# Side-chain replacements in a nanobody against an alphaproteobacterial NUDIX hydrolase

Target, a NUDIX hydrolase from Alphaproteobacteria: MQQVLHKIWSHTIQPMLSRPRRLQVAALCYRQTQDGQTQHSQTPHSQKQDGQSQDGQSQDRPAGEREVLLITSRDTGRWVLPKGWPMAGKTSAESAAQEAWEEAGVRRGRFEDMPLGRYQYDKRLDNGTLEPLETLVYGLEVIEILDEFPEMHQRTRRWMPAKEAAGLVDEPQLRDLLSRF

Starting nanobody (VHH, numbered sequentially along the chain): QVQLQESGGGLVQAGGSLRLSCAASGRTSGILAMGWFRQAPGKEREFVAAVQSVGDTTYYADSVKGRFTISRDNAKNTVFLQMNSLKPEDTAVYYCAGSLRIDPDFSEDIVDYWGKGTQVTVSS

Here is the predicted structure of the unmutated complex.
């Protein structure tokens, strides 16, 4: 009995558990808050070069807080990024942009050329086993989002500050990415 | 970072066909749309056709609908413009354009990368 169980583990279960991680792609959809755009930190007074704004990134970084868009997972209802598998005939970035449209309704936006980061997640399959996944995260600055979109009846969307989003997602590496965003 | 190289231009008789190609190289992973503009001598550059990756959507200027077809190959590094039933008014320098944006309106305002252009001349 013990030898049969070991053989089942060694030839069936263990190889499945040690498989390389499959790649998914995700879009970190973001926007500047109204406070950041209306505080007039972008006014001529921003040229006074206060010591707290002398970073060389100050021209490309808004003064206000950025919000990110989370959606609910169809399977579990957890807060996640728009994400999915790489699509045939599309690059990883194109696949992430497609998921942002299908799952979150992003109609217009500017894609960030480089991935922001990645995170790992083990997906529970229907048979109870875990499939190891790795998700590549691309930044997408949202210009326009629609109320009518492909998955509007399957997803809840919520804009929130990135630090709040970090508290709602489960994956440690995604929490870290959002906390720094 | 991204270089766009057009090819396939040339001289053709009215009613003829040409196929333009645009190969993208460099850091192309963020390109979400590619298209074509053209500029005739003394005129402003005008939109011709584009393909967007989201929804695989194509669209055309009214002046070329039914005659021109834009497509991409499976590698997504090359876009083509099949030009049929060419007219003398199609004579122009044709520019490949690439964008990092998701935007159903493919205007010059969203173009991030331009090719050097290829001449198309349609004789009567």
């Amino acid at each position: 009995m013990q030898q049969v169980l070991h053989k089942i583990w060694s030839h069936t279960i263990q190889p499945m558990l040690s498989r390389p991680r499959r790649l998914q792609v995700a879009a970190l959809c973001y926007r500047q808050t109204q406070d950041g755009q209306t505080q007039h930190s972008q006014t001529p007074h921003s040229q006074k070069q206060d010591g707290q704004s002398q970073d060389g990134q100050s021209q490309d970084r808004p003064a206000g807080e950025r919000e990110v868009l989370l959606i609910t997972s169809r399977d579990t209802g957890r807060w996640v990024l728009p994400k999915g598998w790489p699509m045939a005939g599309k690059t990883s970035a194109e696949s992430a942009a497609q998921e942002a449209w299908e799952e979150a309704g992003v109609r217009r936006g500017r894609f960030e050329d480089m991935p922001l980061g990645r995170y790992q997640y083990d997906k529970r399959l229907d048979n109870g086993t875990l499939e190891p996944l790795e998700t590549l995260v691309y930044g997408l600055e949202v210009i326009e989002i629609l109320d009518e979109f492909p998955e509007m009846h399957q997803r809840t969307r919520r804009w929130m500050p990135a630090k709040e989003a970090a508290g709602l997602v489960d994956e440690p590496q995604l929490r870290d990415l959002l906390s720094r965003f | 970072q991204v270089q766009l190289q057009e090819s396939g231009g040339g001289l053709v008789q009215a009613g003829g066909s040409l196929r333009l190609s645009c190969a993208a190289s460099g850091r192309t992973s963020g390109i979400l749309a590619m298209g074509w503009f053209r500029q005739a001598p003394g005129k402003e550059r005008e939109f011709v056709a584009a393909v967007q990756s989201v929804g695989d959507t194509t669209y055309y200027a009214d002046s070329v609908k039914g005659r021109f077809t834009i497509s991409r190959d499976n590698a997504k590094n090359t876009v083509f413009l099949q030009m049929n039933s060419l007219k003398p008014e199609d004579t122009a320098v044709y520019y490949c354009a690439g964008s990092l944006r998701i935007d159903p309106d493919f205007s010059e305002d969203i173009v991030d990368y331009w090719g050097k252009g290829t001449q198309v001349t349609v004789s009567s």

All structures here are computational predictions, and each outcome is calculated from the modelled interface rather than measured.

## G55→N

G55→N in CDR2 is predicted to improve binding. Glycine forms a backbone hydrogen bond to Q98, on a target helix. Asparagine keeps that bond and also engages Q98 through its side-chain amide, which probably accounts for the gain. This variant becomes the template, the best design so far and the basis for further replacements.

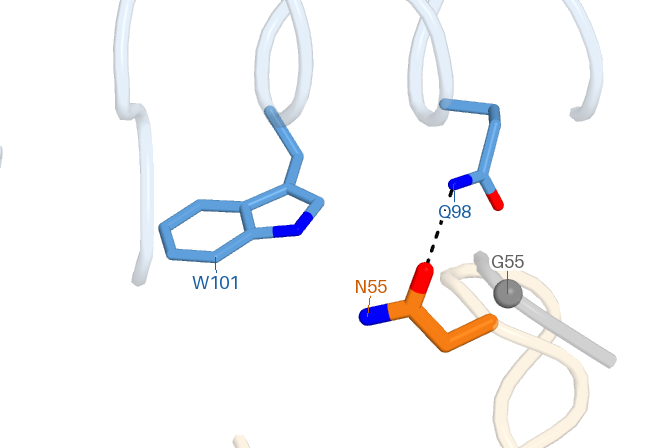
G55→N beside target Q98 and W101, with the old side chain in gray, the new one in orange and target residues in blue. These views use one predicted model apiece and draw its polar contacts as dashes; only those that persist from model to model count as bonds in the text.

## D109→S

Replacing D109 in CDR3 with serine leaves the ranking essentially unchanged. Aspartate forms a salt bridge with target K48, whereas serine finds no lasting partner, so this ion pair appears to contribute little. The template keeps D109.

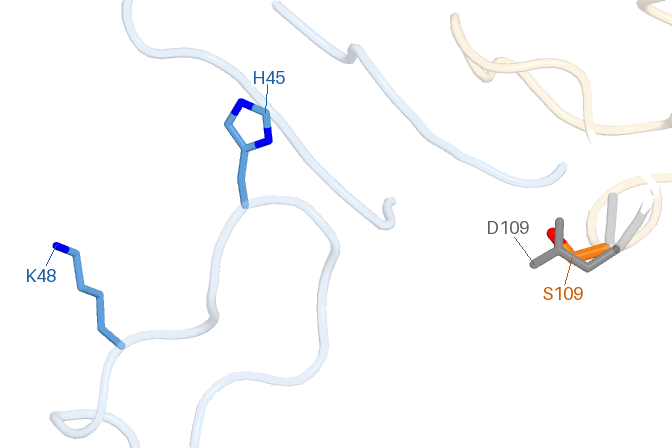
D109→S with target H45 and K48.

## I102→V

The CDR3 variant I102→V is a far poorer predicted binder. Isoleucine rests against target A97 and L140, spanning a helix and a strand, while its backbone hydrogen-bonds to that of target G109. Valine, shorter by one carbon, preserves the backbone bond but loses the nonpolar contacts. Reaching this hydrophobic patch therefore seems important, and I102 stays.

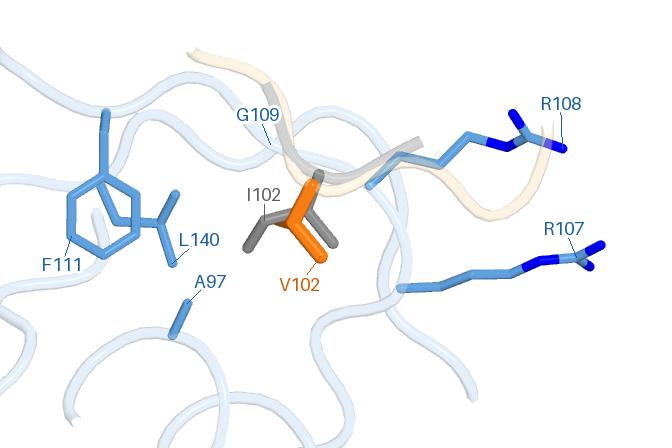
I102→V among target A97, G109, F111 and L140.

## D56→Y

D56→Y in CDR2 is predicted to be severely damaging. Aspartate pairs with K90 in a target loop, and the variant cannot be placed reliably on the target. Loss of the negative charge is a plausible cause, although the bulk of the ring may also matter. The replacement is discarded.

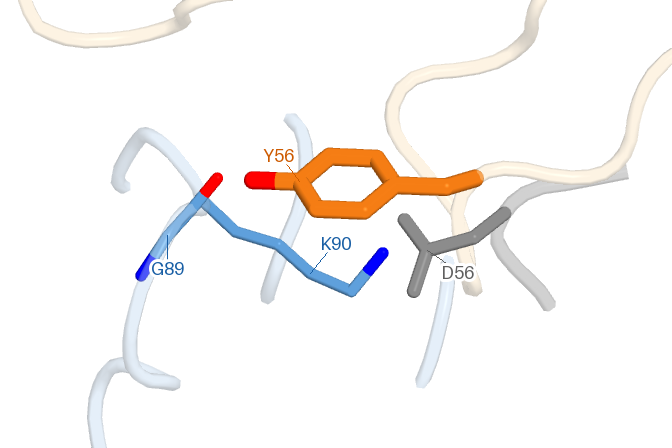
D56→Y superimposed on the template's pose, near target G89 and K90.

## S53→H

With S53→H, also in CDR2, the design ranks far worse. Serine lies against target E94 and makes a backbone hydrogen bond to target K90. The histidine variant has no dependable binding geometry, perhaps because an imidazole ring is too large for so close an approach. Serine is retained.

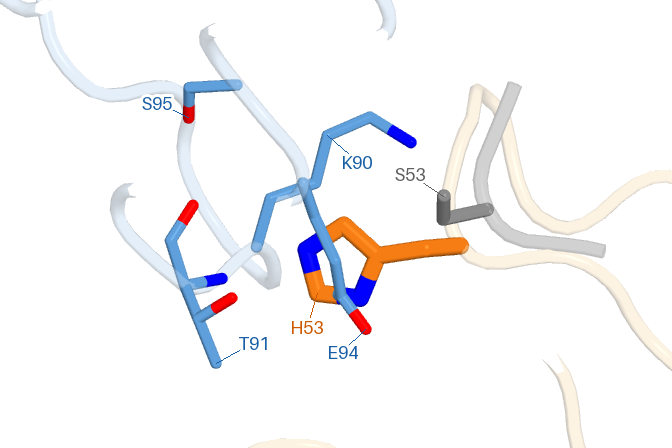
S53→H overlaid on the template's pose, with target K90, T91, E94 and S95.

## I102→S

I102→S is predicted to diminish binding sharply and is not adopted. The isoleucine contacts target A97 and L140, but with serine the model settles on no convincing complex. As with valine, the likely problem is a side chain too short to cover the hydrophobic patch, here compounded by a polar hydroxyl.

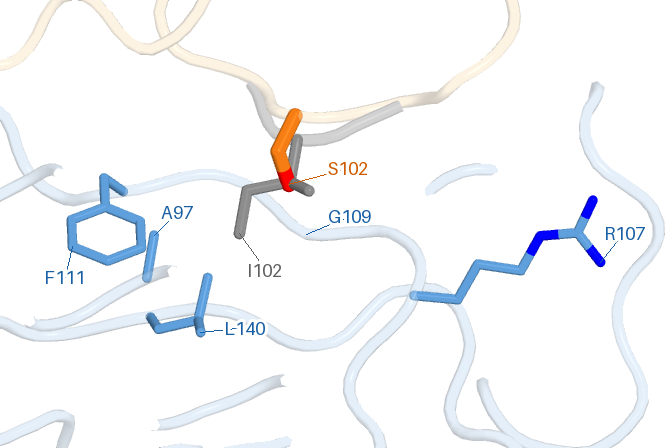
I102→S placed on the template's pose, among target A97, G109, F111 and L140.

## N55→I

The N55→I variant ranks far below the template. Isoleucine cannot reproduce the amide's hydrogen bond to target Q98, and the variant's placement is uncertain. That bond is unlikely to be the whole explanation, since the starting glycine also lacks it. A β-branched residue may additionally resist a loop conformation that glycine and asparagine adopt readily. N55 remains.

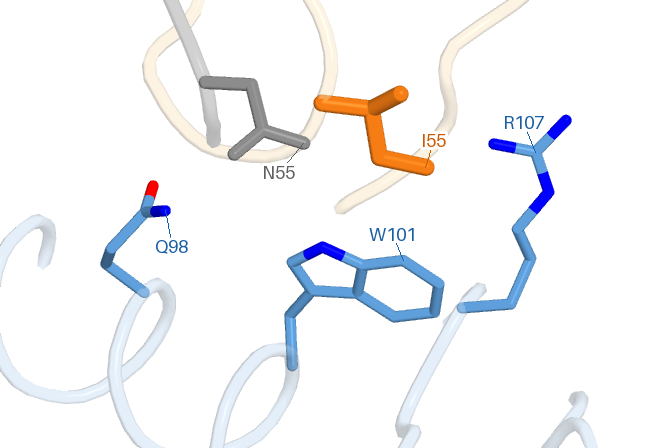
N55→I with target Q98, W101 and R107.

## D103→L

D103→L in CDR3 is predicted to impair binding greatly. Aspartate lies along R108 on a target strand and forms a salt bridge with it. Leucine has a broadly similar shape but no charge, and yields no trustworthy model of the complex. This suggests that charge pairing matters here, and the template keeps D103.

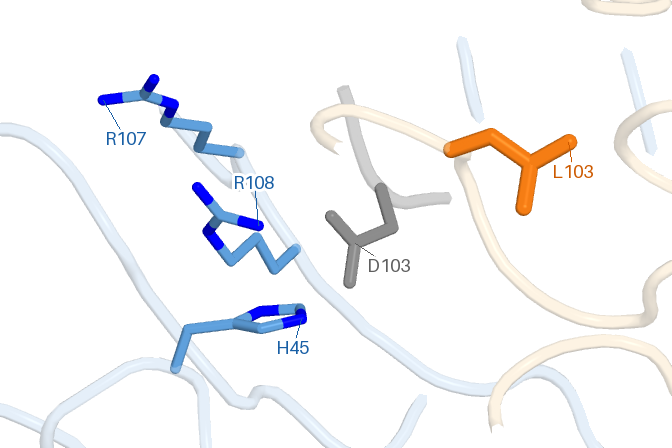
D103→L superimposed on the template's pose, near target H45, R107 and R108.

## R101→W

R101→W in CDR3 gives a better predicted binder. The binder's arginine lies against target R110, bringing like charges together. Tryptophan maintains contact with R110 and extends to target T43 and G109. Elsewhere, binder S29 gains a hydrogen bond to the backbone of target D113, binder L100 meets target R110, and binder D109 meets target P44.

Relief of repulsion and the broad indole surface, which is well suited to lying beside arginine, may both contribute. The replacement joins N55 in the template.

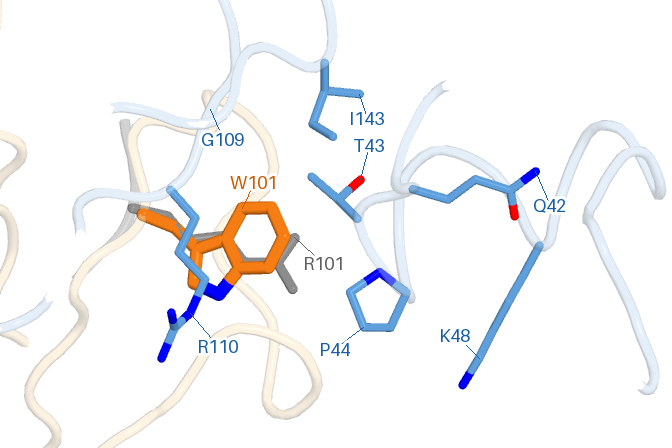
R101→W amid target T43, P44, G109 and R110.

## P104→L

P104→L in CDR3 ranks worse than the new template. Proline sits against target R108, whereas leucine makes no persistent target contact. Binder D105 loses its salt bridge to R108, and binder W101 and D109 lose touch with target T43 and P44, respectively. A new salt bridge between binder R27 and target D113 does not compensate. Proline, which is retained, may hold the loop in a shape that positions its neighbours.

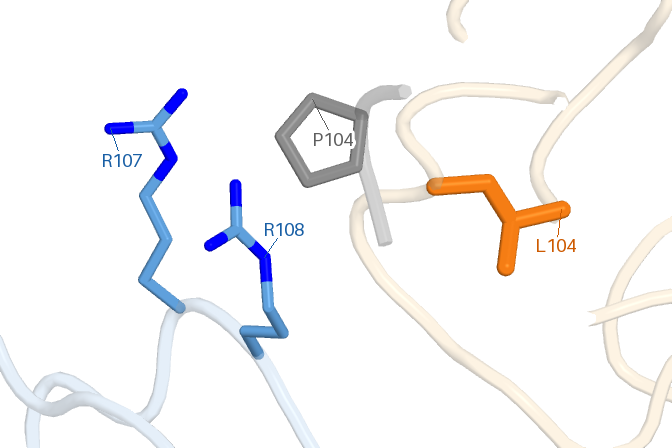
P104→L beside target R107 and R108.

## I31→V

I31→V in CDR1 is predicted to be tolerated, with no clear gain or loss. Either side chain only grazes target E94, consistent with a peripheral position. The contact between binder W101 and target T43 disappears at no evident cost. The template is unchanged.

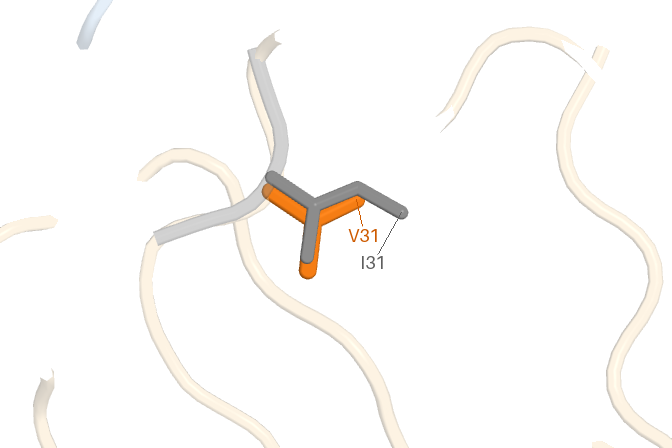
I31→V, with no target residue near enough to be drawn.

## N55→G

The reversion N55→G is predicted to diminish binding. The backbone hydrogen bond to target Q98 survives, but the side-chain bond is lost. This supports the inference that the amide is useful, now also with tryptophan at binder position 101, and N55 is kept.

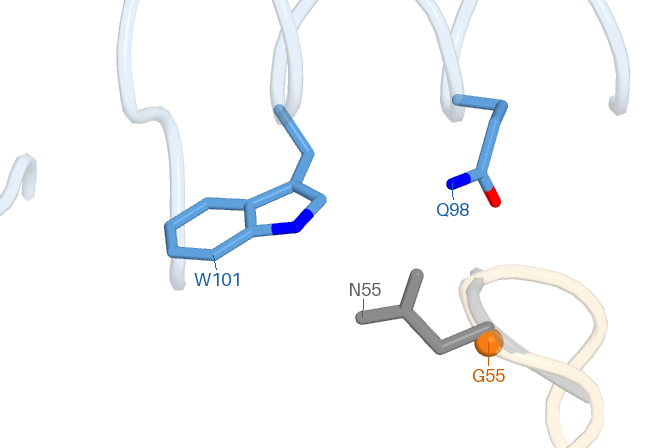
N55→G next to target Q98 and W101.

## P104→W

Tryptophan in place of P104 makes a poorer predicted binder. Its ring contacts target R107 instead of R108, and the salt bridge from binder D105 to R108 is again lost. Leucine and tryptophan share this defect, which suggests that proline helps align the loop with R108. P104 stays in the template.

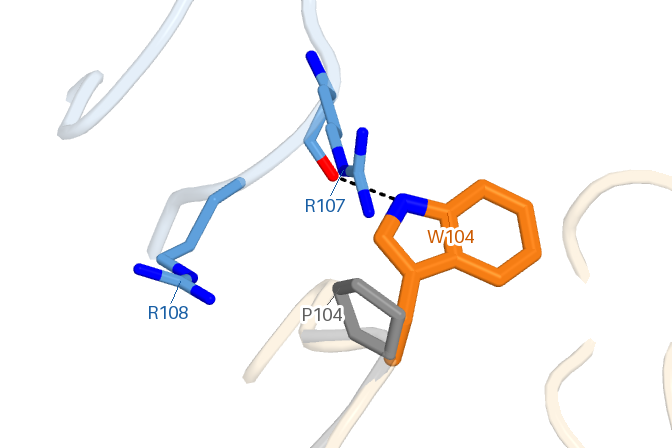
P104→W with target R107 and R108.

## D112→I

D112→I in CDR3 is predicted to be highly damaging and is set aside. Aspartate forms a salt bridge with target R110, while the isoleucine variant has no well-defined position on the target. R110 apparently still needs an acidic partner, even with binder L100 and W101 lying against it.

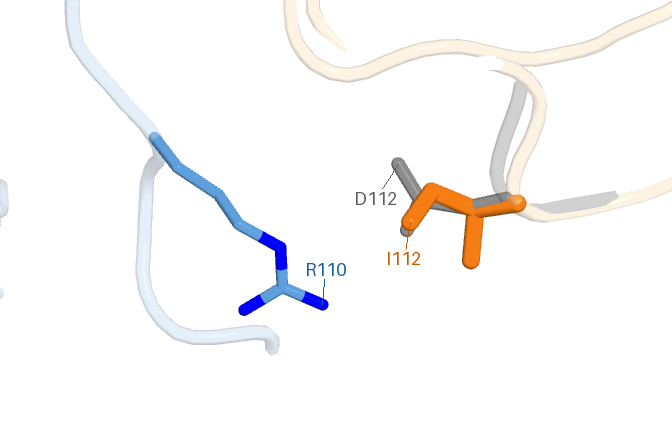
D112→I overlaid on the template's pose, beside target R110.

## S107→V

The CDR3 variant S107→V ranks about level with the template. Serine only brushes target H45, and valine makes fuller contact with it. The added packing brings no apparent benefit, so the replacement is not carried forward.

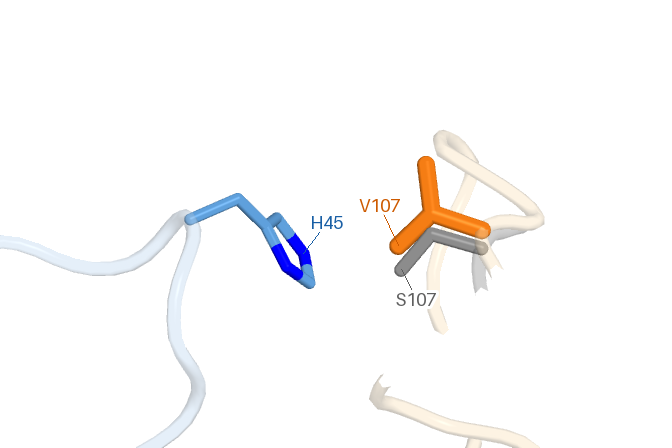
S107→V next to target H45.

## S29→Y

Predicted binding is little changed by S29→Y in CDR1. Serine's hydrogen bond to the backbone of target D113 gives way to ring contacts with target M114 and P115, and binder V54 gains contact with target Q98. These gains and the loss may roughly cancel. The template retains S29.

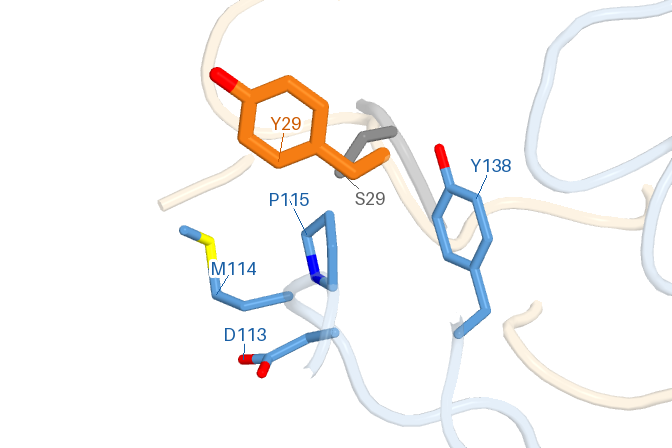
S29→Y among target D113, M114, P115 and Y138.

## L100→I

L100→I in CDR3 ranks far worse and is not kept. Leucine contacts target R110 and D113, and its backbone hydrogen-bonds to that of target F111. Its isomer produces no reliable complex, a result that the contacts alone do not explain. Branching at the β-carbon may crowd the backbone pairing or misdirect the side chain.

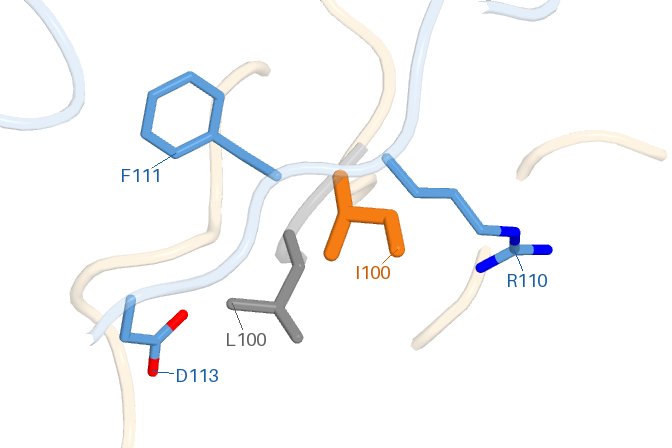
L100→I placed on the template's pose, with target R110, F111 and D113.

## G55→N/R101→W

The best design overall carries G55→N/R101→W. It ranks far better than the starting nanobody, and its interface is predicted with confidence.

Final sequence: QVQLQESGGGLVQAGGSLRLSCAASGRTSGILAMGWFRQAPGKEREFVAAVQSVNDTTYYADSVKGRFTISRDNAKNTVFLQMNSLKPEDTAVYYCAGSLWIDPDFSEDIVDYWGKGTQVTVSS

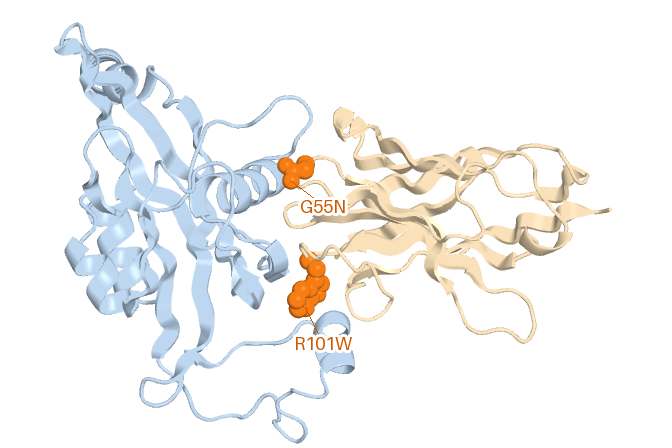
The whole final complex, with the target in pale blue, the binder in pale orange and the side chains of G55→N/R101→W as orange spheres.

The predictions favor a CDR3 whose backbone pairs with the target strand at G109 and F111. Along this stretch, the binder does best with leucine at 100, tryptophan rather than a positive charge at 101, and isoleucine at 102 to reach target A97 and L140. Acidic binder residues at 103 and 112 complement target R108 and R110, and proline at 104 appears to support the salt bridge from binder D105 to R108. In CDR2, the favored residues are a small serine at 53, asparagine at 55 to hydrogen-bond with target Q98, and aspartate at 56 to pair with target K90.

The predictions disfavor exchanging the binder's acids at 56, 103 or 112 for hydrophobic or aromatic residues, shortening the side chain at 102, enlarging those at 53 or 104, and placing isoleucine at 55 or 100. Binder positions 29, 31, 107 and 109 tolerate the replacements tried, but without a predicted gain.